Side-chain substitutions in a minibinder against ribosomal protein S18-alanine N-acetyltransferase

The target is ribosomal protein S18-alanine N-acetyltransferase from unclassified Acidobacteriota.

Target sequence: MKPLKERKAEPSAMRFREYEPGDFSRLCELDRICFPSAMAYDPEEIAAALLQPRAFCVVAEQDDQVVGFILLDYRRSVGHITTIDLHPDYRRRGLGGHLMEMGEQRLLKRGVRRVVLEVAVGNDPAIAFYQGRGFARQRLLRHYYRDGSDAYLMEKSL

Starting binder sequence: MTTEELIELVANGDKEALEELAKKIDMSFQFQHYILRLIESPEATPELIRETIENRIDFFSEEQ

Folding the sequences together gives this model.
Amino acid sequence: MKPLKERKAEPSAMRFREYEPGDFSRLCELDRICFPSAMAYDPEEIAAALLQPRAFCVVAEQDDQVVGFILLDYRRSVGHITTIDLHPDYRRRGLGGHLMEMGEQRLLKRGVRRVVLEVAVGNDPAIAFYQGRGFARQRLLRHYYRDGSDAYLMEKSL
Amino acid sequence: MTTEELIELVANGDKEALEELAKKIDMSFQFQHYILRLIESPEATPELIRETIENRIDFFSEEQ
């Protein structure tokens, strides 16, 4: 039997926590990594989303580095996912679903009954991810992105 | 101004009316920026802008 003292703290343990203002630059960096320039948010847009009265943001952190986040807000019974970002090296680990579940649970505690988001019509992996989470396409938003491409407005009942 | 009057002004490119409309209907910042891009696009017609705003209002009004 190996002595327990030989085991170190797990430096790779994933931690989920609330956004802190010091995270802002990293969130902007992650969004630029995750999305093409036509679809990535400018820092001003991310700042405005974080300043919404009922905004909240959960970050995923490993080894003192934010590797993903979900940014949401709500009004009355409707929630909106501004974005859910994961660094490419951290995909395929169920982290996106976990972030989504935590965001939805907080919305549910606030009395939210519907959650909406926008997704590029050509982003089949993201559309499949959202459909697997119970979202359905509801509207076409023509010329939604800076390159003139369209988005689907997707909705989920909570 | 009424919501309908603001929508007409926005559809015809009035950016100040967009700021006022956004406050009045509590428009998300992302949607406000989307409408601003449409106003500035030579490809977007007033009819597209009006329909886009009206469809968003109708979509969310079904909640209540």
């Amino acid at each position: 039997m190996k002595p327990l003292k030989e085991r170190k703290a797990e430096p790779s343990a994933m931690r989920f926590r609330e956004y802190e203002p010091g995270d802002f630059s990293r969130l902007c960096e992650l969004d630029r990594i995750c999305f093409p320039s036509a679809m990535a948010y400018d820092p001003e847009e991310i700042a405005a989303a974080l300043l919404q009265p009922r905004a909240f943001c959960v970050v995923a952190e490993q080894d003192d580095q934010v590797v993903g986040f979900i940014l949401l807000d709500y009004r009355r019974s409707v929630g909106h996912i501004t974005t859910i970002d994961l660094h490419p090296d951290y995909r395929r680990r169920g982290l996106g679903g976990h972030l989504m579940e935590m965001g939805e649970q907080r919305l549910l505690k606030r009395g939210v009954r519907r959650v909406v988001l926008e997704v590029a019509v050509g982003n089949d992996p993201a559309i499949a991810f959202y459909q697997g989470r119970g979202f359905a396409r509801q509207r076409l938003l023509r010329h939604y992105y800076r390159d003139g491409s369209d988005a689907y407005l997707m909705e989920k009942s909570l | 101004m009424t919501t309908e009057e603001l929508i007409e002004l926005v559809a015809n490119g009035d950016k100040e009316a967009l700021e006022e409309l956004a406050k009045k209907i509590d428009m998300s910042f992302q949607f406000q920026h989307y409408i601003l891009r449409l106003i500035e696009s030579p490809e977007a017609t007033p009819e597209l802008i009006r329909e886009t705003i009206e469809n968003r209002i109708d979509f969310f009004s079904e909640e209540q």

All structures described here, and all rises, falls and ties in binding, are computed rather than measured.

The first candidate makes two substitutions in the binder, F29I and F60Y, and computed binding goes up. On the binder's third helix, F29 rests against target A48 and A49, while the smaller isoleucine reaches only A48. On the fourth helix, F60 lies against target V78 and V116, while tyrosine keeps only V78. This reduced packing does not explain the gain, and neither substitution can be credited alone. Both are carried forward in the incumbent, the best design so far, from which each new candidate is made and against which it is judged.

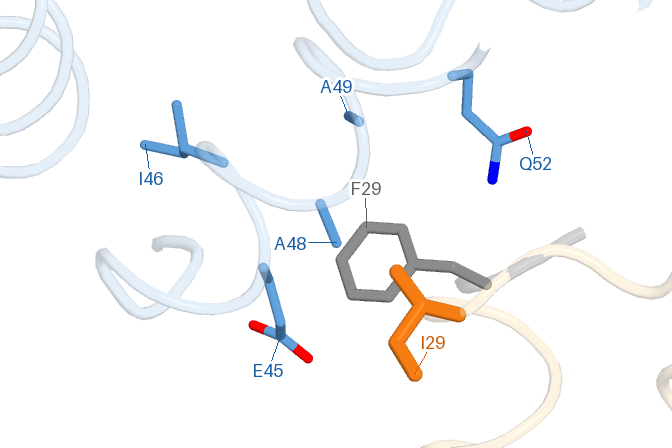
F29I is shown with the old side chain in gray, the new one in orange, and target E45, I46, A48, A49 and Q52 in blue. Throughout, dashed lines are the polar contacts of just the one model drawn; only those that persist from model to model count as bonds in the text.

H33S, on the third helix, is predicted to be deleterious. The histidine both lies against target E45 and hydrogen-bonds to it, whereas serine hardly reaches it. Serine can form hydrogen bonds too, but it is probably too short to serve this partner. New interactions elsewhere, including a salt bridge from binder R56 to target E118, do not make up the loss, and H33 stays.

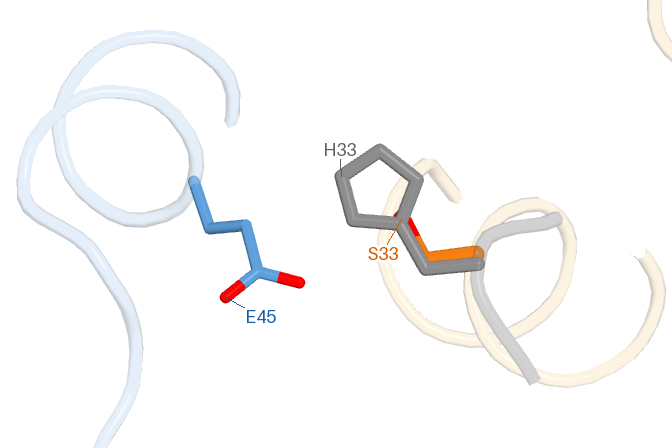
H33S is shown beside target E45.

With Y60N, computed binding goes down. The tyrosine ring sits against V78 on a target strand, but asparagine finds no lasting partner, and the neighboring binder residue F59 loses contact with target Q138. A short polar amide appears to be a poor replacement for a ring on this partly nonpolar surface. The incumbent keeps Y60.

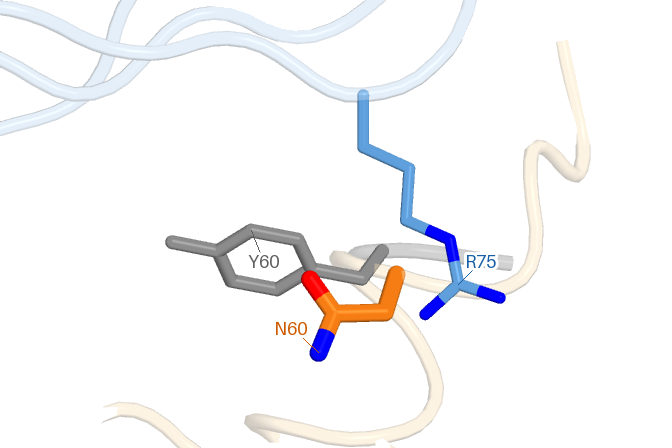
Y60N is shown near target R75, with the old binder superimposed on the new pose.

Y34L sends computed binding sharply down. From the third helix, Y34 hydrogen-bonds to the backbone of target R142 and leans on H143 and Y144 in the same loop. The leucine candidate cannot be placed reliably on the target, so there are no new contacts to show whether the trouble is the removal of tyrosine or the shape of leucine. It is set aside.

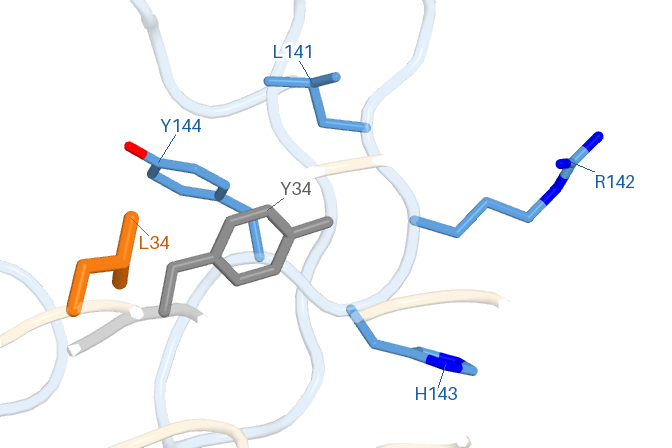
Y34L is shown with target L141, R142, H143 and Y144.

L48A, on the fourth helix, is predicted to be neutral. Leucine touches target R142, and alanine has no stable contact with the target. Other contacts adjust: binder D58 gains a salt bridge to target R139, for example, while binder Y60 leaves target V78. Either the leucine contributes little or these adjustments offset its loss. A tie leaves the incumbent in place.

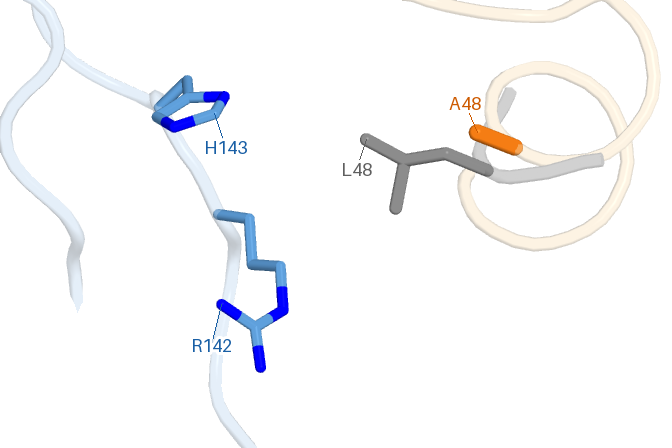
L48A is shown next to target R142 and H143.

The pair F59Y and Y60F leaves computed binding about level. Binder F59 nestles among target V116, Q138, L153 and E155, with a backbone hydrogen bond to target R114. Tyrosine preserves most of this, trading V116 for R139. At binder position 60, phenylalanine keeps target V78 and adds H80 and V116. Both sites seem to accept either ring, although opposing effects could be cancelling. The incumbent retains F59 and Y60.

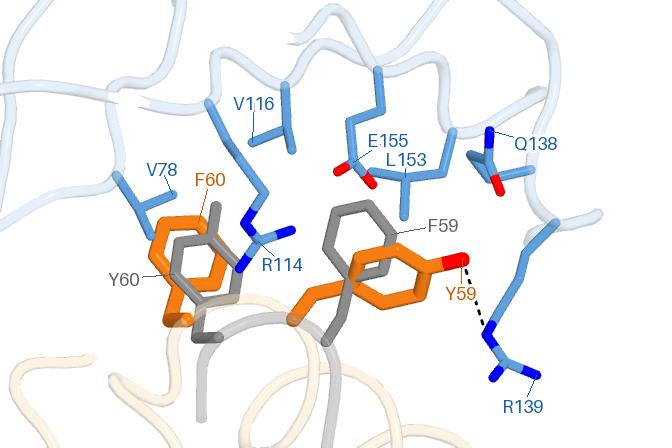
F59Y and Y60F are shown among target V78, R114, V116, Q138, R139, L153 and E155.

Y34V is predicted to be beneficial. Valine gives up the tyrosine's hydrogen bond to target R142 and its contact with H143, keeping only Y144, and the binder shifts on the target. In the new arrangement, binder F31 also meets target Y144, binder I29 reaches target E45, and binder R37 gains a hydrogen bond to the backbone of target H143.

The tyrosine's hydrogen bond is therefore dispensable, and its loss alone cannot explain the leucine result. A plausible reading is that compact valine lets the helix settle against the target loop in a way that the longer leucine does not. Y34V joins F29I and F60Y in the incumbent.

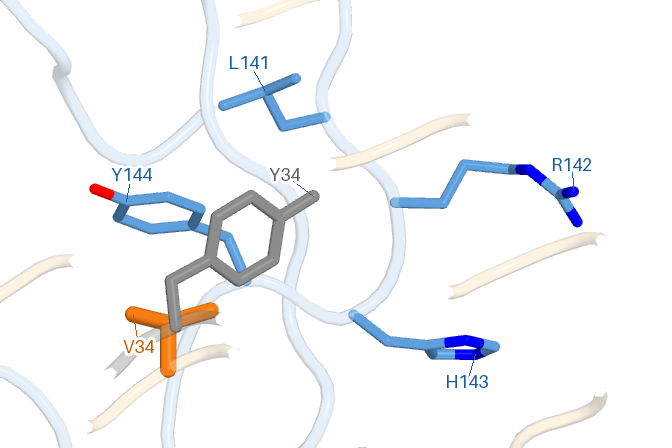
Y34V is shown against target L141, R142, H143 and Y144.

Combining Q30P with V34I brings computed binding down steeply. In the incumbent, Q30 lies against target Y41 and V34 against target Y144, but the candidate has no dependable bound arrangement. Proline lacks a backbone amide hydrogen and may distort the third helix, while isoleucine may crowd a site that suits valine. The two effects cannot be separated, and neither substitution is kept.

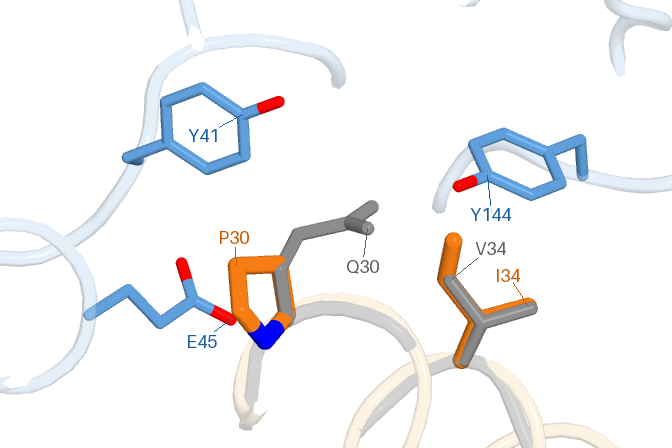
Q30P and V34I are shown with target Y41, E45 and Y144, the candidate overlaid on the incumbent's pose.

R37A is predicted to be strongly deleterious. Binder R37 extends from the third helix to hydrogen-bond with the backbone of target H143, Y144 and Y145, and it lies along Y145 and R146. Alanine has neither the reach nor the side-chain donors to do this, and the binder's placement becomes uncertain. The arginine, which stays, probably fastens the helix to this loop.

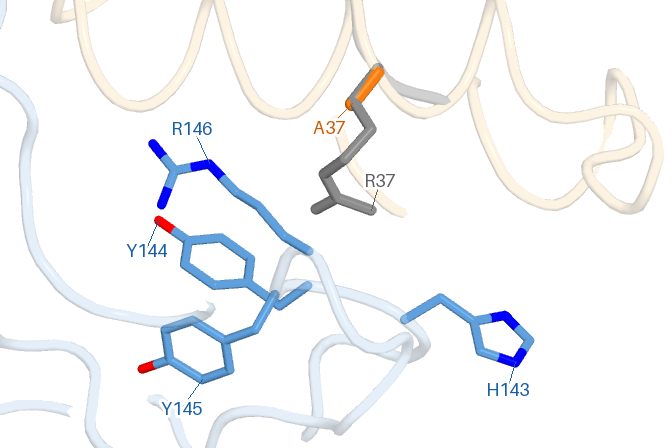
R37A is shown by target H143, Y144, Y145 and R146, with the candidate placed in the incumbent's pose.

Computed binding falls a long way when Y60R and E62D are made together. In the current incumbent, Y60 hydrogen-bonds to target H80 and E118 and rests on H80 and V116. Arginine exchanges all of that for a salt bridge to target D73. In the binder's tail, E62 touches target R76 and V78 and bonds to the backbone of S77, while the shorter aspartate has only a hydrogen bond to S77. The new charge pair apparently cannot repay the lost packing, though the share of each substitution is unknown. Both are dropped.

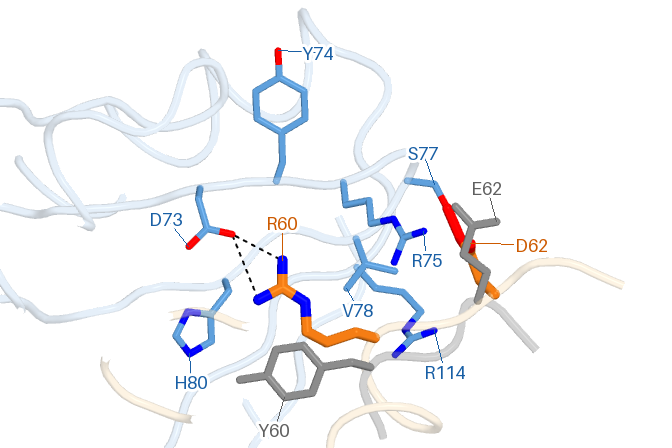
Y60R and E62D are shown with target residues including D73, S77, V78 and H80.

The charge reversal R56E, on the fourth helix, lowers computed binding. R56 forms a salt bridge with target E118, and glutamate instead puts a negative charge beside that acid. Binder Y60 also loses its hydrogen bonds to target H80 and E118 and picks up contacts with R75 and V78. Repulsion, together with this disturbance of a neighbor, is the likely cost. R56 remains.

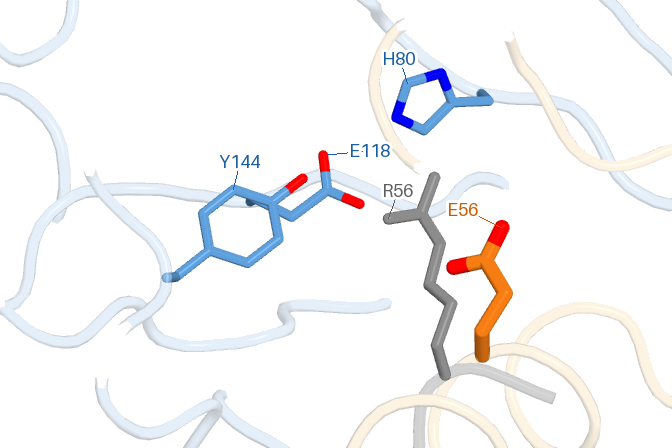
R56E is shown with target H80, E118 and Y144.

Q30V makes no appreciable difference to computed binding. Valine maintains the glutamine's contact with target Y41 and adds one with E45, while binder L38 comes against target H143. Position 30 thus seems not to require an amide, which suggests that merely losing glutamine was not what hurt the proline-containing candidate. The incumbent keeps Q30.

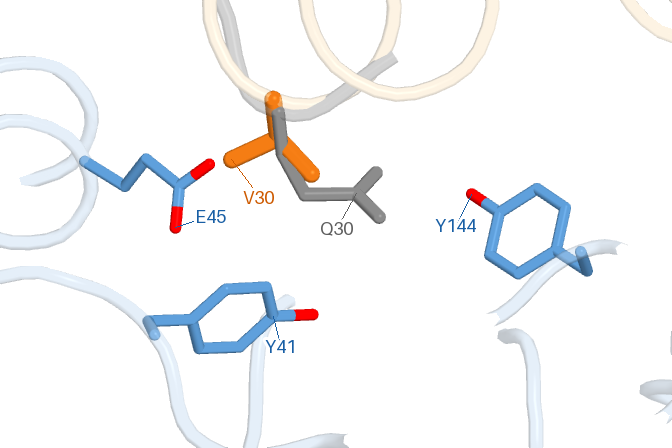
Q30V is shown alongside target Y41, E45 and Y144.

With N55I, computed binding goes up by a large margin. The asparagine, on the fourth helix, hydrogen-bonds to target R139, whereas isoleucine lies against both R139 and L141. Arginine has a hydrocarbon stem below its charged tip, and together with a nearby leucine this can form a nonpolar patch. Covering that patch is probably worth more than a hydrogen bond that must compete with water. The gain comes even though binder R37 loses its bonds to the backbone of target H143 and Y145. N55I enters the incumbent.

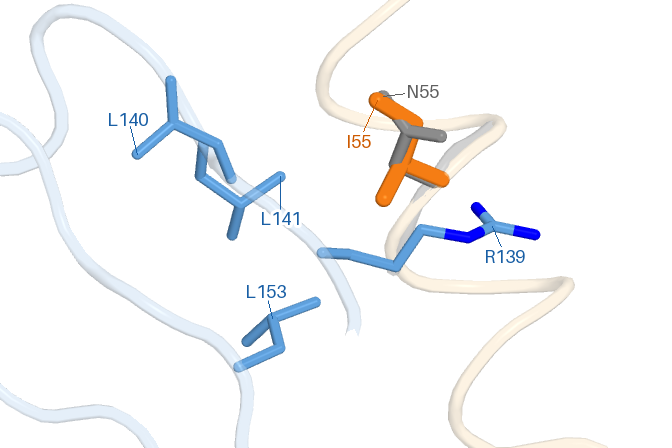
N55I is shown with target R139, L140, L141 and L153.

L38D and E51Y together are predicted to be highly deleterious. L38, on the third helix, only grazes target H143, while E51, on the fourth, makes a salt bridge with target R142. No trustworthy complex emerges for the candidate. Tyrosine cannot preserve the charge pair, and aspartate is much less favorable in a helix than leucine, so either or both could be responsible. The incumbent is unchanged.

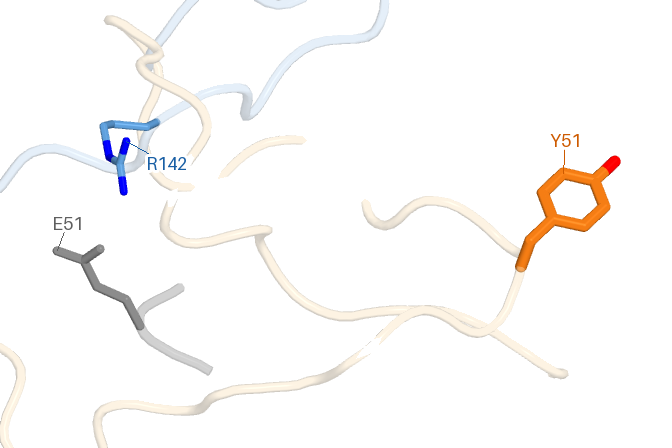
E51Y is shown beside target R142, with the candidate superimposed on the incumbent's pose.

For L48K with F59L, computed binding drops heavily. L48 touches target R142 and H143, and F59 now spans target V116, Q138, R139, L153, M154 and E155. With both replaced, the binder has no well-defined position. The earlier tolerance of alanine at position 48 casts suspicion on the loss of the broad ring at 59. However, lysine would also bring a positive charge near target R142, so the cause remains open. Neither substitution is adopted.

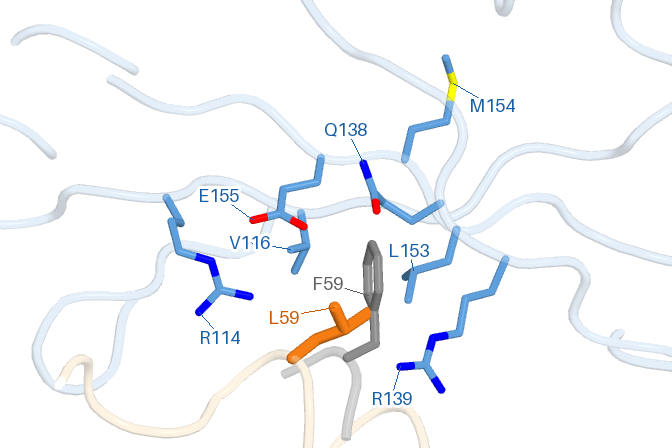
F59L is shown among target R114, V116, Q138, R139, L153, M154 and E155.

R37Y takes computed binding far down. In this incumbent, R37 hydrogen-bonds to the backbone of target Y144 and lies against R146 despite their like charges. The tyrosine candidate cannot be positioned with confidence. Since both a small side chain and a large aromatic one do badly here, bulk alone seems insufficient, and arginine's flexible reach and hydrogen-bond donors are probably what count. R37 is retained.

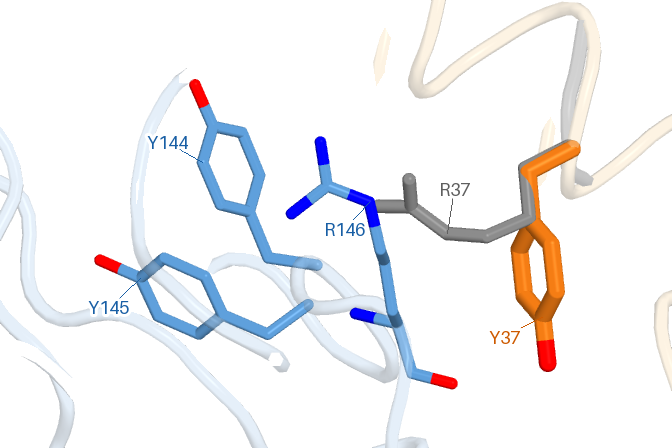
R37Y is shown with target Y144, Y145 and R146, the candidate overlaid on the incumbent's pose.

The candidate carrying I55L and Q64D is predicted to be deleterious. Leucine meets the same target residues as isoleucine, R139 and L141. At the binder's C terminus, Q64 rests on target R114, but aspartate makes no persistent contact despite its complementary charge. The decline could reflect that loss, a subtly poorer fit of leucine, or both. I55 and Q64 stay.

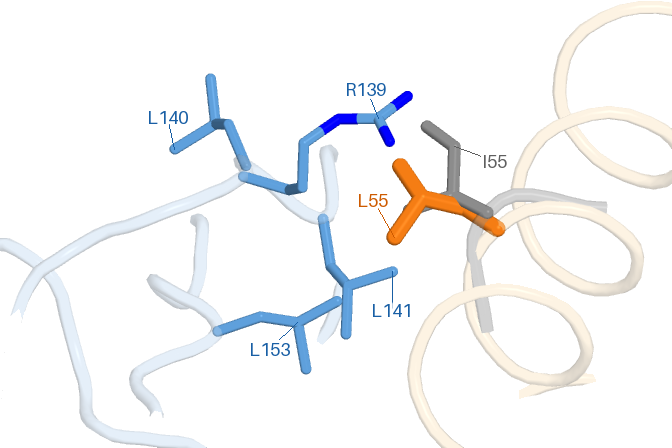
I55L is shown near target R139, L140, L141 and L153.

I55E lowers computed binding greatly and is not kept. Glutamate still lies along target R139 and forms a salt bridge with it, but the contact with target L141 disappears, as does the salt bridge from binder D58 to R139. The candidate seems simply to exchange one charge pair for another while uncovering the nonpolar patch, which agrees with the advantage of isoleucine over asparagine.

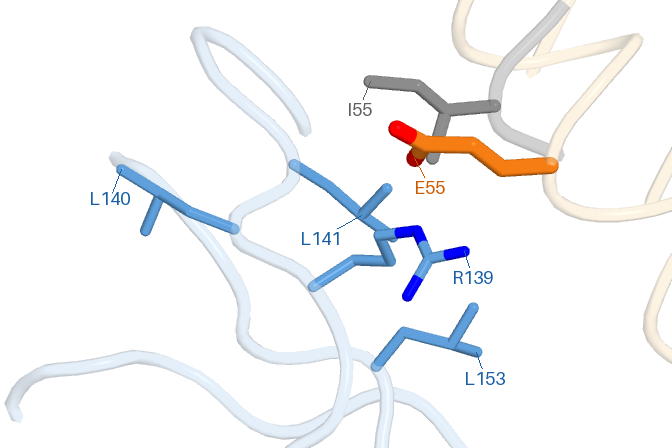
I55E is shown facing target R139, L140, L141 and L153.

The best design of the series carries F29I, Y34V, N55I and F60Y. Its computed binding is far above that of the starting binder, and its interface is predicted with confidence.

Final binder sequence: MTTEELIELVANGDKEALEELAKKIDMSIQFQHVILRLIESPEATPELIRETIEIRIDFYSEEQ

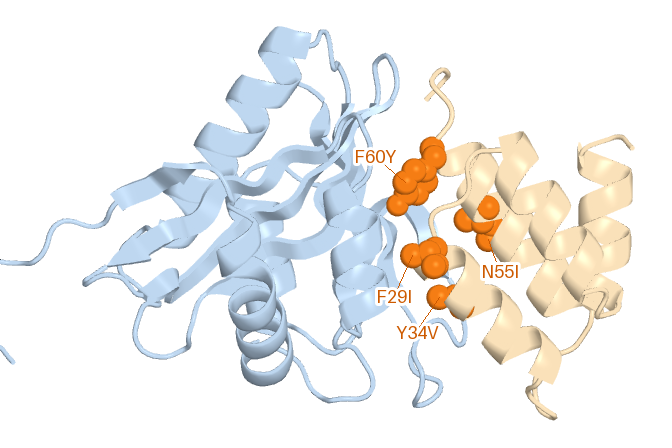
The whole final complex is shown with the target in pale blue, the binder in pale orange, and the side chains that differ from the start as orange spheres.

Against the target's strands, the predictions favor nonpolar and aromatic side chains on the binder's fourth helix. Position 55 does best with isoleucine covering target R139 and L141, and much worse with asparagine or glutamate. Position 59 makes broad contact around target Q138, L153 and E155, and position 60 sits by target H80 and V116. Both appear to accept phenylalanine or tyrosine, while every candidate lacking a ring at either site fares worse. Beside them, position 56 favors arginine over an acid opposite target E118.

On the third helix, the predictions favor arginine at 37 to bond with the target backbone around Y144, compact valine at 34 against that same residue, and histidine at 33 to reach target E45. Binder positions 30 and 48 are more forgiving, tolerating valine and alanine respectively. The changes to avoid are leucine at 34, alanine or tyrosine at 37, and short polar replacements at 33 or 60. Proline at 30, aspartate at 38, lysine at 48 and tyrosine at 51 are also suspect, though each appears only in a paired substitution. Although this site is rich in charged residues, the predictions do not favor gaining a salt bridge at the expense of nonpolar packing.